Side-chain changes in a minibinder against a BclA C-terminal domain-containing protein

The starting design was a helical minibinder of 64 residues, modelled against the strands of a BclA C-terminal domain-containing protein from Phascolarctobacterium succinatutens. All structures and binding effects described here came from computation, not experiment.

Target sequence, possibly a single domain of the protein: MICYEKSSLNAAAVAAQSVAANAFVSFPINNLLTGVAIKHPAGSSSVSLIRGLYLVSVNADVVPAAAGNVGLQLLSTTESTSSVINGAESIVTGVADTAVNISFTTLVRVRPSCCAVNNTTSLQVQATAAATINRAAISVVKLA

Starting binder sequence: DNLFEFAKKILSKEDFEDFRRIIEKIKEEEELDEEQLRKLLRIFRKMSPEQVRKVMKMLVEFFN

Co-folded model of the target and the binder:
């Protein structure tokens, strides 16, 4: 029987931060960080995951810099290859200086690499347009 | 258990049975096929942001 490793993270930003289009949201506060499968240094934009299946939820209060589409999406990076996780996004039509609520939930599976003993994937929350993030949180629970 | 009591209140009967079976399969360290993963994700995406936050907290307890 393979030992099940229990890990969870709740990380937050409670002070406003300005982010450019395609830039990443930083999370200064670790409200909860348990286990060894999830790594997140406080203040990092990056959450590191080992092999496994994870439930990920993101929520934020976002103030667009300009009218038009604005939102957040989850970027996955493995061995220097980055991709947006399908369906892990919330993009809305906003107006400048009017806050919108953004949230989305996804599953992330980190698969073993062909030749590596340990495979890790980094997750980052990426802004799709310039905005001020008034508050944000990312929650991660390892399921398997 | 608080997880399944809460899930039963917020999910349809059919979604609850799927949720329960899949979560128990995960706890028993059984592999999920792609259909089970899609169902699980669909169930979570039916939840409100507040419901997701509560369920995630309960999952931490359920797996610890």
């Amino acid at each position: 029987m393979i030992c099940y490793e229990k890990s969870s993270l709740n990380a937050a930003a409670v002070a406003a931060q300005s982010v450019a289009a395609n830039a990443f949201v930083s999370f200064p506060i670790n409200n909860l960080l348990t286990g060894v499968a999830i790594k997140h240094p406080a203040g990092s934009s990056s959450v590191s995951l080992i092999r496994g299946l994870y439930l990920v939820s993101v929520n934020a209060d976002v103030v667009p810099a300009a009218a038009g589409n604005v939102g957040l999406q989850l970027l996955s990076t493995t061995e220097s290859t980055s991709s947006v996780i399908n369906g892990a996004e919330s993009i809305v039509t906003g107006v400048a200086d009017t806050a919108v609520n953004i949230s989305f939930t996804t599953l992330v599976r980190v698969r073993p690499s062909c030749c590596a003993v340990n495979n890790t994937t980094s997750l980052q929350v990426q802004a799709t347009a310039a905005a001020t993030i008034n508050r944000a949180a990312i929650s991660v629970v390892k399921l398997a | 258990d608080n997880l399944f009591e809460f899930a039963k209140k917020i999910l349809s009967k059919e979604d609850f049975e799927d949720f329960r079976r899949i979560i128990e399969k995960i706890k028993e360290e059984e592999e999920l096929d792609e259909e089970q993963l899609r169902k699980l994700l669909r169930i979570f995406r039916k939840m409100s942001p507040e419901q997701v936050r509560k369920v995630m907290k309960m999952l931490v307890e359920f797996f610890n």

The binder rested mainly on its third and fourth helices. From helix 3, L37, L40, L41 and F44 covered a largely hydrophobic patch formed by target L53, L55, T106 and L107. Binder E34 made salt bridges with target R109 and R111, and binder R45 hydrogen-bonded to the backbone of target G87 and T105. From helix 4, P49 met target S103, M56 lay across target L55, S57 and S139 to V141, and F63 reached target Y4, K6 and L143. Each mutant was made from and compared with the best design up to that point, called the working design.

The first mutant combined E29W, L32Q, F44V and M56L and gave a large predicted loss of binding. It could not be placed reliably on the target, so its contacts were unknown. Binder F44 and M56 had both leaned on target L55, and shortening them together may have hollowed out the interface, although the two loop changes could also have contributed.

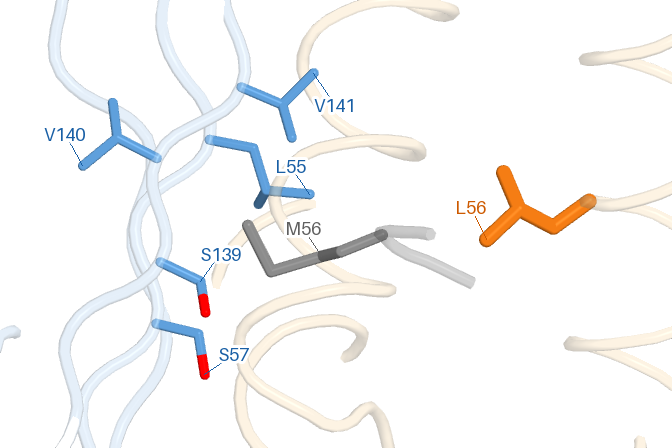
M56L, overlaid on the earlier pose near target L55, S57 and S139 to V141, with the old side chain gray, the new one orange and target residues blue. Only one of the repeated predictions is pictured each time, with dashes for its possible hydrogen bonds; only those that persist from model to model count as bonds in the text.

E29G with R53M was predicted to improve binding. Glycine gave up the loop's contact with target Y4. In helix 4, R53 had only grazed target N59, whereas methionine settled against target S139, and binder V60 gained contact with target V141. A flexible, uncharged side chain may have been easier to bury here than arginine, but neither change was tested alone. Both entered the working design.

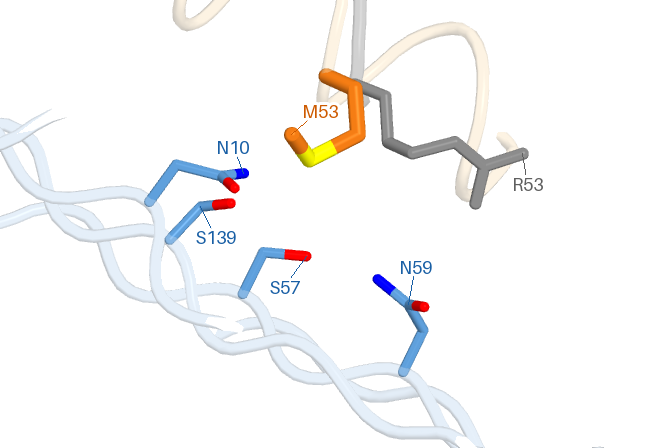
R53M beside target N10, S57, N59 and S139.

L41Y produced a predicted loss and was dropped. Leucine had contacted target T106 and L107, and tyrosine kept only L107. One helical turn away, binder R45 lost its packing against target G87 and a hydrogen bond to target T106. The larger, more rigid ring probably fitted this site poorly and disturbed its neighbor.

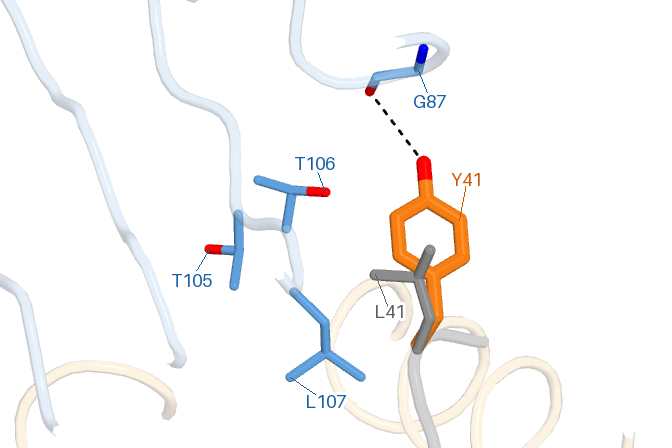
L41Y with target G87 and T105 to L107.

Pairing L41A with F44Y was predicted to impair binding severely, and no dependable bound arrangement emerged. Alanine removed most of the side chain that had covered target T106 and L107, while tyrosine added a hydroxyl to the ring that had lain on target L55. Either lost packing or a buried polar group could have been responsible.

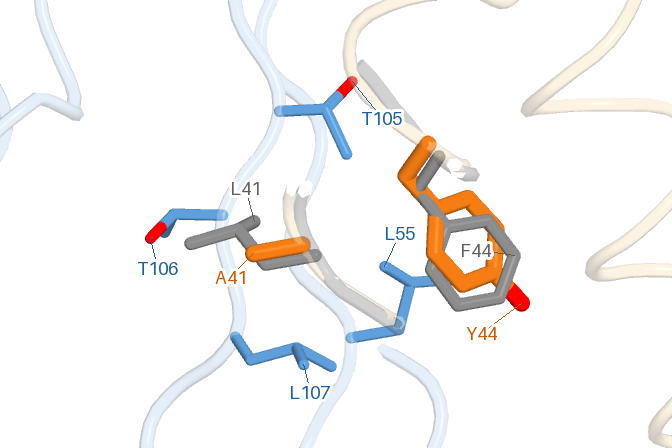
F44Y and L41A, overlaid on the earlier pose, with target L55 and T105 to L107.

A mutant carrying L40K, F44V, M56K and F63L also showed a large predicted loss. Its position on the target was uncertain. Binder L40 had touched target L107, and M56 had spanned target L55 and S139 to V141, so the old arrangement would have put two positive charges against mostly nonpolar surface. That was a plausible cost, though it could not be separated from the smaller side chains at 44 and 63.

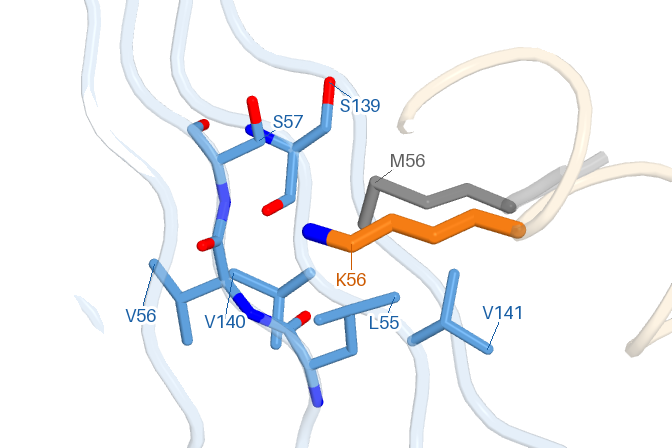
M56K, overlaid on the earlier pose, with target L55 to S57 and S139 to V141.

Together, L37N, F44L, P49E and V52L were predicted to impair binding greatly. Asparagine lost the contact that L37 had made with target L53 and only brushed target L107. Binder L44 still met target L55, E49 lay against target N59 instead of S103, and L52 made closer contact with target T105. Elsewhere, binder R45 lost its packing against target G87 and its bond to T106, and binder M53 left target S139. These scattered losses apparently outweighed the new contacts.

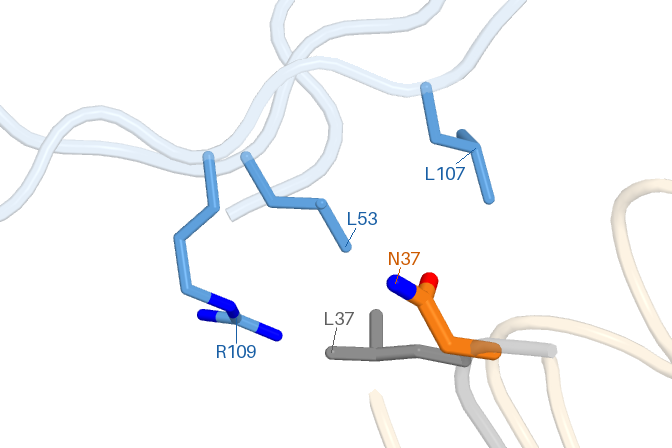
L37N near target L53, L107 and R109.

The combination of I26L, L41I, R45T and V52A brought a large predicted loss, with no trustworthy placement of the binder. Binder I26 and V52 had been marginal contacts, whereas L41 and R45 had been well engaged. Threonine was probably too short to reproduce the arginine's bonds to the backbone of target G87 and T105. Both it and isoleucine are also branched near the main chain, which may have suited helix 3 less well.

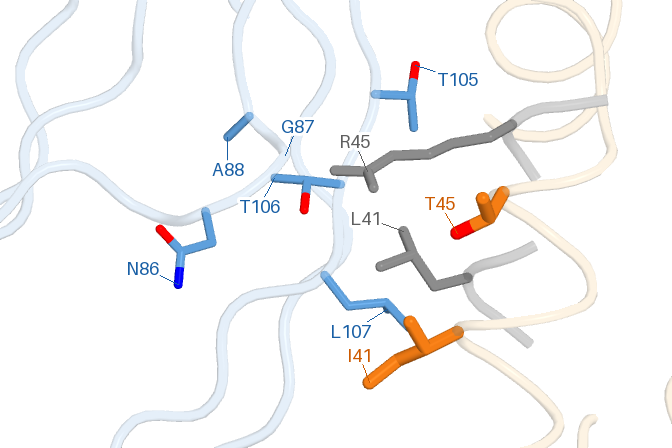
R45T and L41I with target N86 to A88 and T105 to L107.

E14D with E31D left predicted binding essentially unchanged, and the pair was not kept. Neither position, one in helix 2 and one in a loop, had a lasting contact with the target before or after. Shortening these side chains while keeping their charge presumably altered little at the interface.

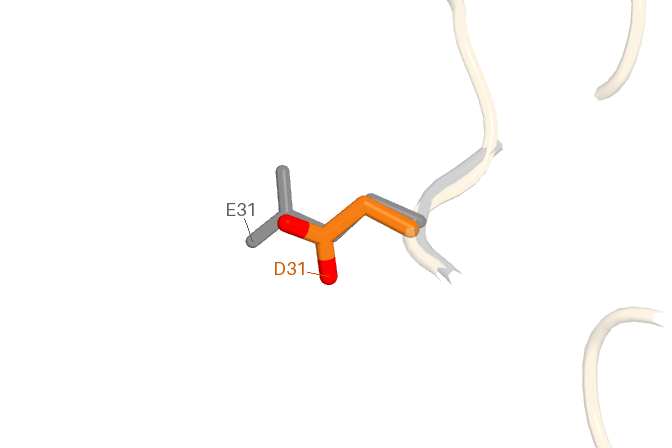
E31D, with no target residue near enough to be drawn.

L59E, in helix 4, gave a predicted gain and joined the working design. Leucine had only skimmed target L55 and L143, but glutamate packed against L143, which binder F63 relinquished. Binder V52 also gained contact with target T105, and binder M56 with target V56. Glutamate can pack through its methylene groups while leaving its charge in water, but no new salt bridge appeared, and the benefit may have come from a small resettling of the helix.

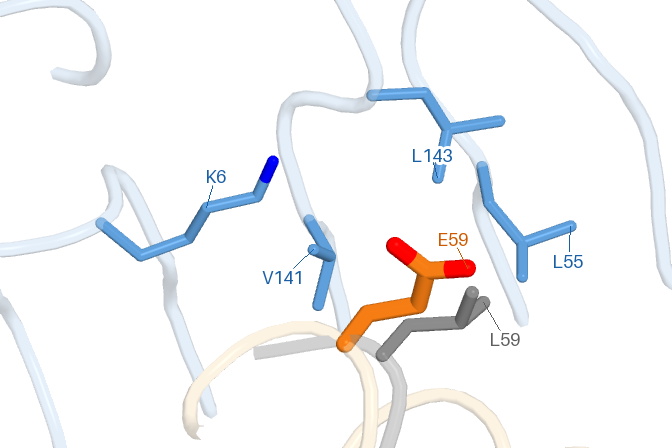
L59E among target K6, L55, V141 and L143.

The next mutant carried F44M, E59L, V60A and F63L and was predicted to improve binding. The binder shifted on the target. Methionine at 44 kept target L55 but not L107, the restored L59 now lay on target V141, and A60 and L63 made only light contacts. Binder I26 gained target L143, L41 gained target T105, and M53 gained target N59. In exchange, binder L40 left target L107, and R45 lost its packing against target G87 and its bond to T106. Less bulky side chains may have let the helices seat differently, although no single change could be credited. All four were carried forward.

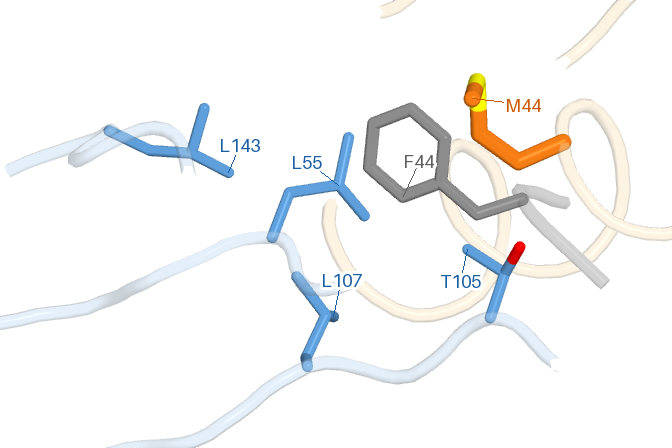
F44M with target L55, T105, L107 and L143.

P49G made no appreciable difference to predicted binding and was not adopted. Proline had rested on target S103, whereas glycine scarcely reached S103 or N59. Binder M53 meanwhile picked up target S57, A137 and I138, which may have offset the lost packing.

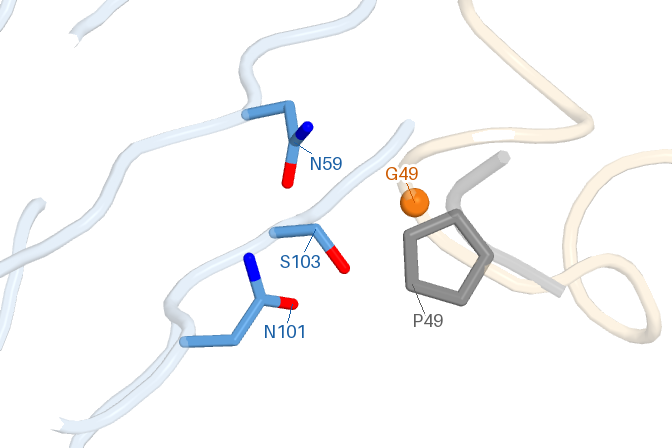
P49G near target N59, N101 and S103.

N2M was likewise predicted to be neutral, and the working design stayed as it was. This position in helix 1 did not engage the target with either side chain, so the added hydrophobic surface seemingly had nothing to cover.

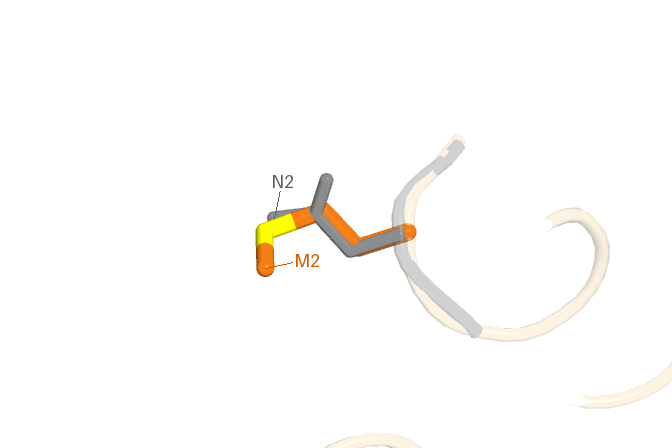
N2M, with no target residue close enough to show.

With L41R came a large predicted loss. Leucine had covered target T105, T106 and L107, while arginine retained only a glancing contact with L107. The salt bridge from binder E34 to target R109 disappeared, as did the contact of binder M53 with target N59. This single change suggested that the site favored a compact hydrophobic group over a long, charged one.

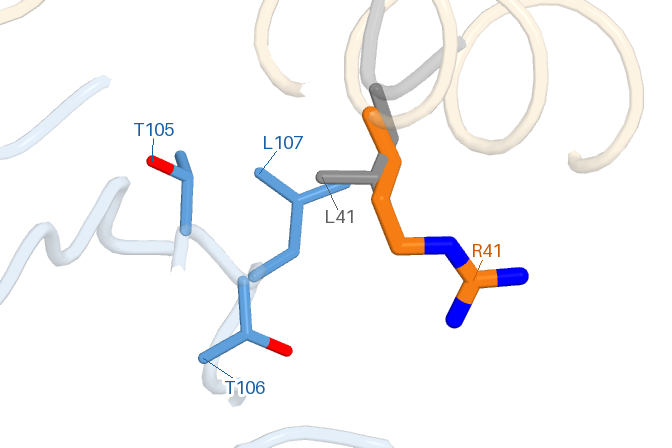
L41R beside target T105, T106 and L107.

R45M, P49A, M53E and A60L, made together, were predicted to impair binding sharply. Methionine could not replace the hydrogen bonds from R45 to the backbone of target G87 and T105. Binder A49 hardly reached target S103, and E53 only approached target N59 and R135. Binder L60 did pack against target S8, L32 and V141, but M56 lost target V56 and L59 lost target V141. The extra packing at 60 apparently failed to compensate, and may itself have displaced its neighbors.

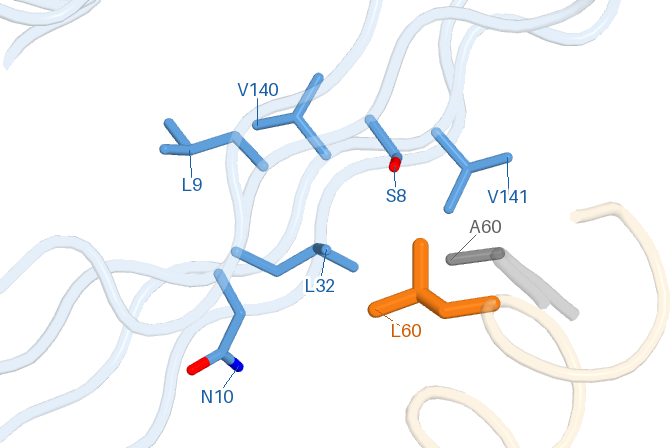
A60L with target S8 to N10, L32, V140 and V141.

A60W with L63S resulted in another large predicted loss. Where alanine had made little contact, tryptophan lay against target K6, S8, L32 and T34 and hydrogen-bonded to T34, and S63 met target K6. Binder L40 regained target L107, and M53 traded target N59 for S139. However, binder L41 lost target T105 and L59 lost target V141. The contacts alone did not explain so large an effect, though the bulky ring may have pushed helix 4 out of its preferred position.

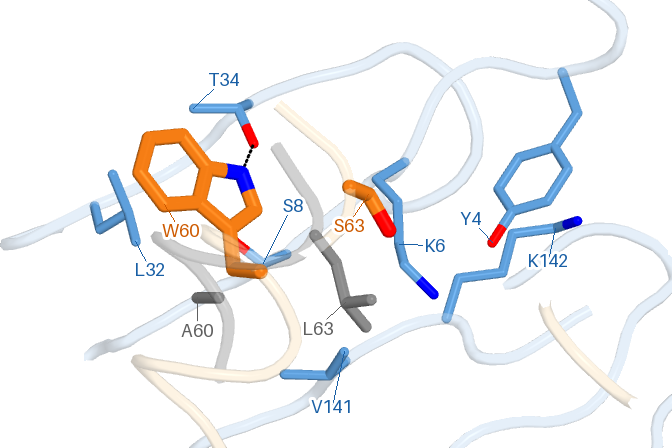
A60W and L63S with target residues including K6, S8, L32, T34 and V141.

After L37Q, predicted binding was about the same, and leucine was retained. Glutamine kept the contacts with target L53 and L107, probably because it is long enough to pack through its methylene groups, as the shorter asparagine may not have been. Binder E34 lost its salt bridge to target R109 and L41 lost target L107, suggesting that neither contact was indispensable.

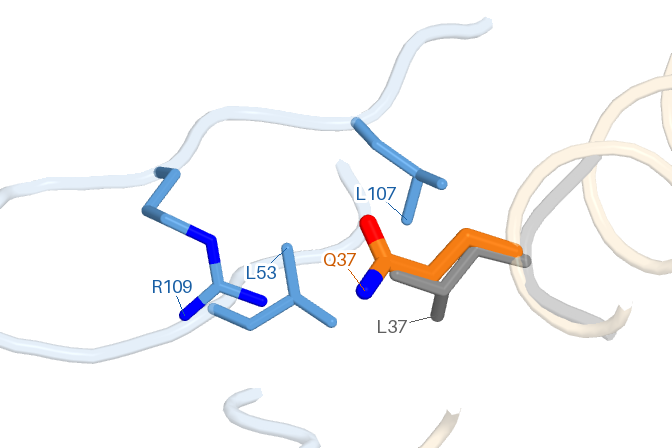
L37Q beside target L53, L107 and R109.

The set I26M, L41W, P49E and A60G was predicted to impair binding heavily, and the binder found no reliable position. Binder I26 had packed against target L143 and made a backbone hydrogen bond to target K6, and P49 had met target S103. Crowding by tryptophan at target T105 to L107 would agree with the L41Y result, but glycine within helix 4 or either of the other changes could have added to the loss.

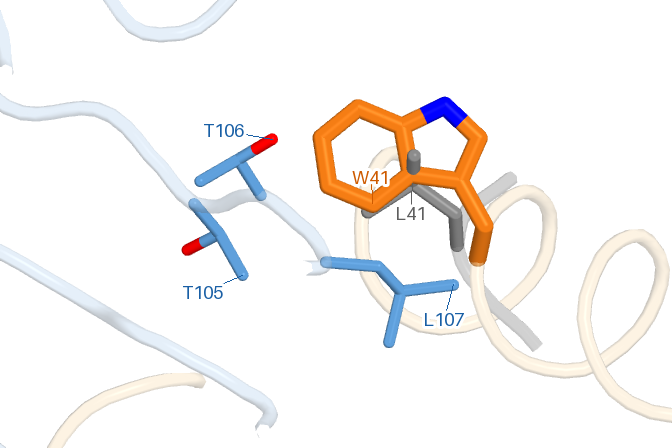
L41W with target T105, T106 and L107.

The best design overall was the working design established by F44M, E59L, V60A and F63L. It differed from the start by E29G, F44M, R53M, V60A and F63L, position 59 having returned to leucine. It showed a large predicted gain over the starting design, and its interface was modelled with confidence.

Final binder sequence: DNLFEFAKKILSKEDFEDFRRIIEKIKEGEELDEEQLRKLLRIMRKMSPEQVMKVMKMLAEFLN

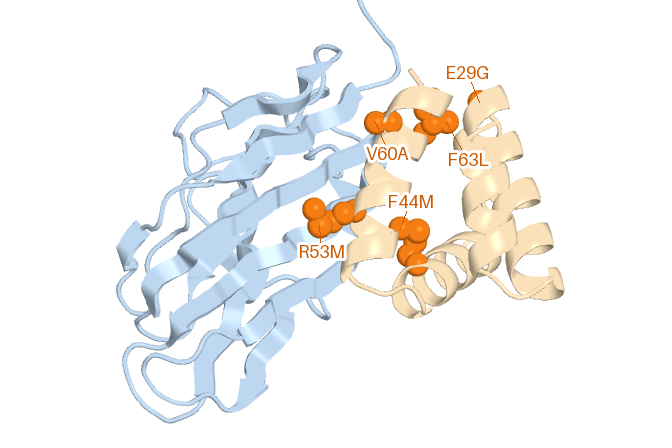
The whole final complex, with the target pale blue, the binder pale orange and side chains that differ from the start shown as orange spheres.

Against this target, the predictions favored medium-sized hydrophobic side chains laid across the strands from helices 3 and 4. The clearest preference was for leucine at binder position 41, over target T105 to L107, where tyrosine and arginine each caused a predicted loss. Methionines served at 44 against target L55, at 53 against target N59, and at 56 across target L55 to S57, S139 and V141, while binder R45 supplied hydrogen bonds to the target backbone. Support for these four came only from contacts and combined changes. At binder 59 the choice seemed to depend on context, with glutamate meeting target L143 before the shift and leucine meeting target V141 after it.

The predictions tolerated glutamine at binder 37, glycine at 49 and the changes tried away from the interface. They favored alanine at 60 with leucine at 63, and went against combinations that enlarged 60, placed lysines at 40 and 56, cut 44 down to valine or removed R45. New contacts at the edge of the site brought no predicted gain in the mutants that enlarged 60, where central packing loosened at the same time.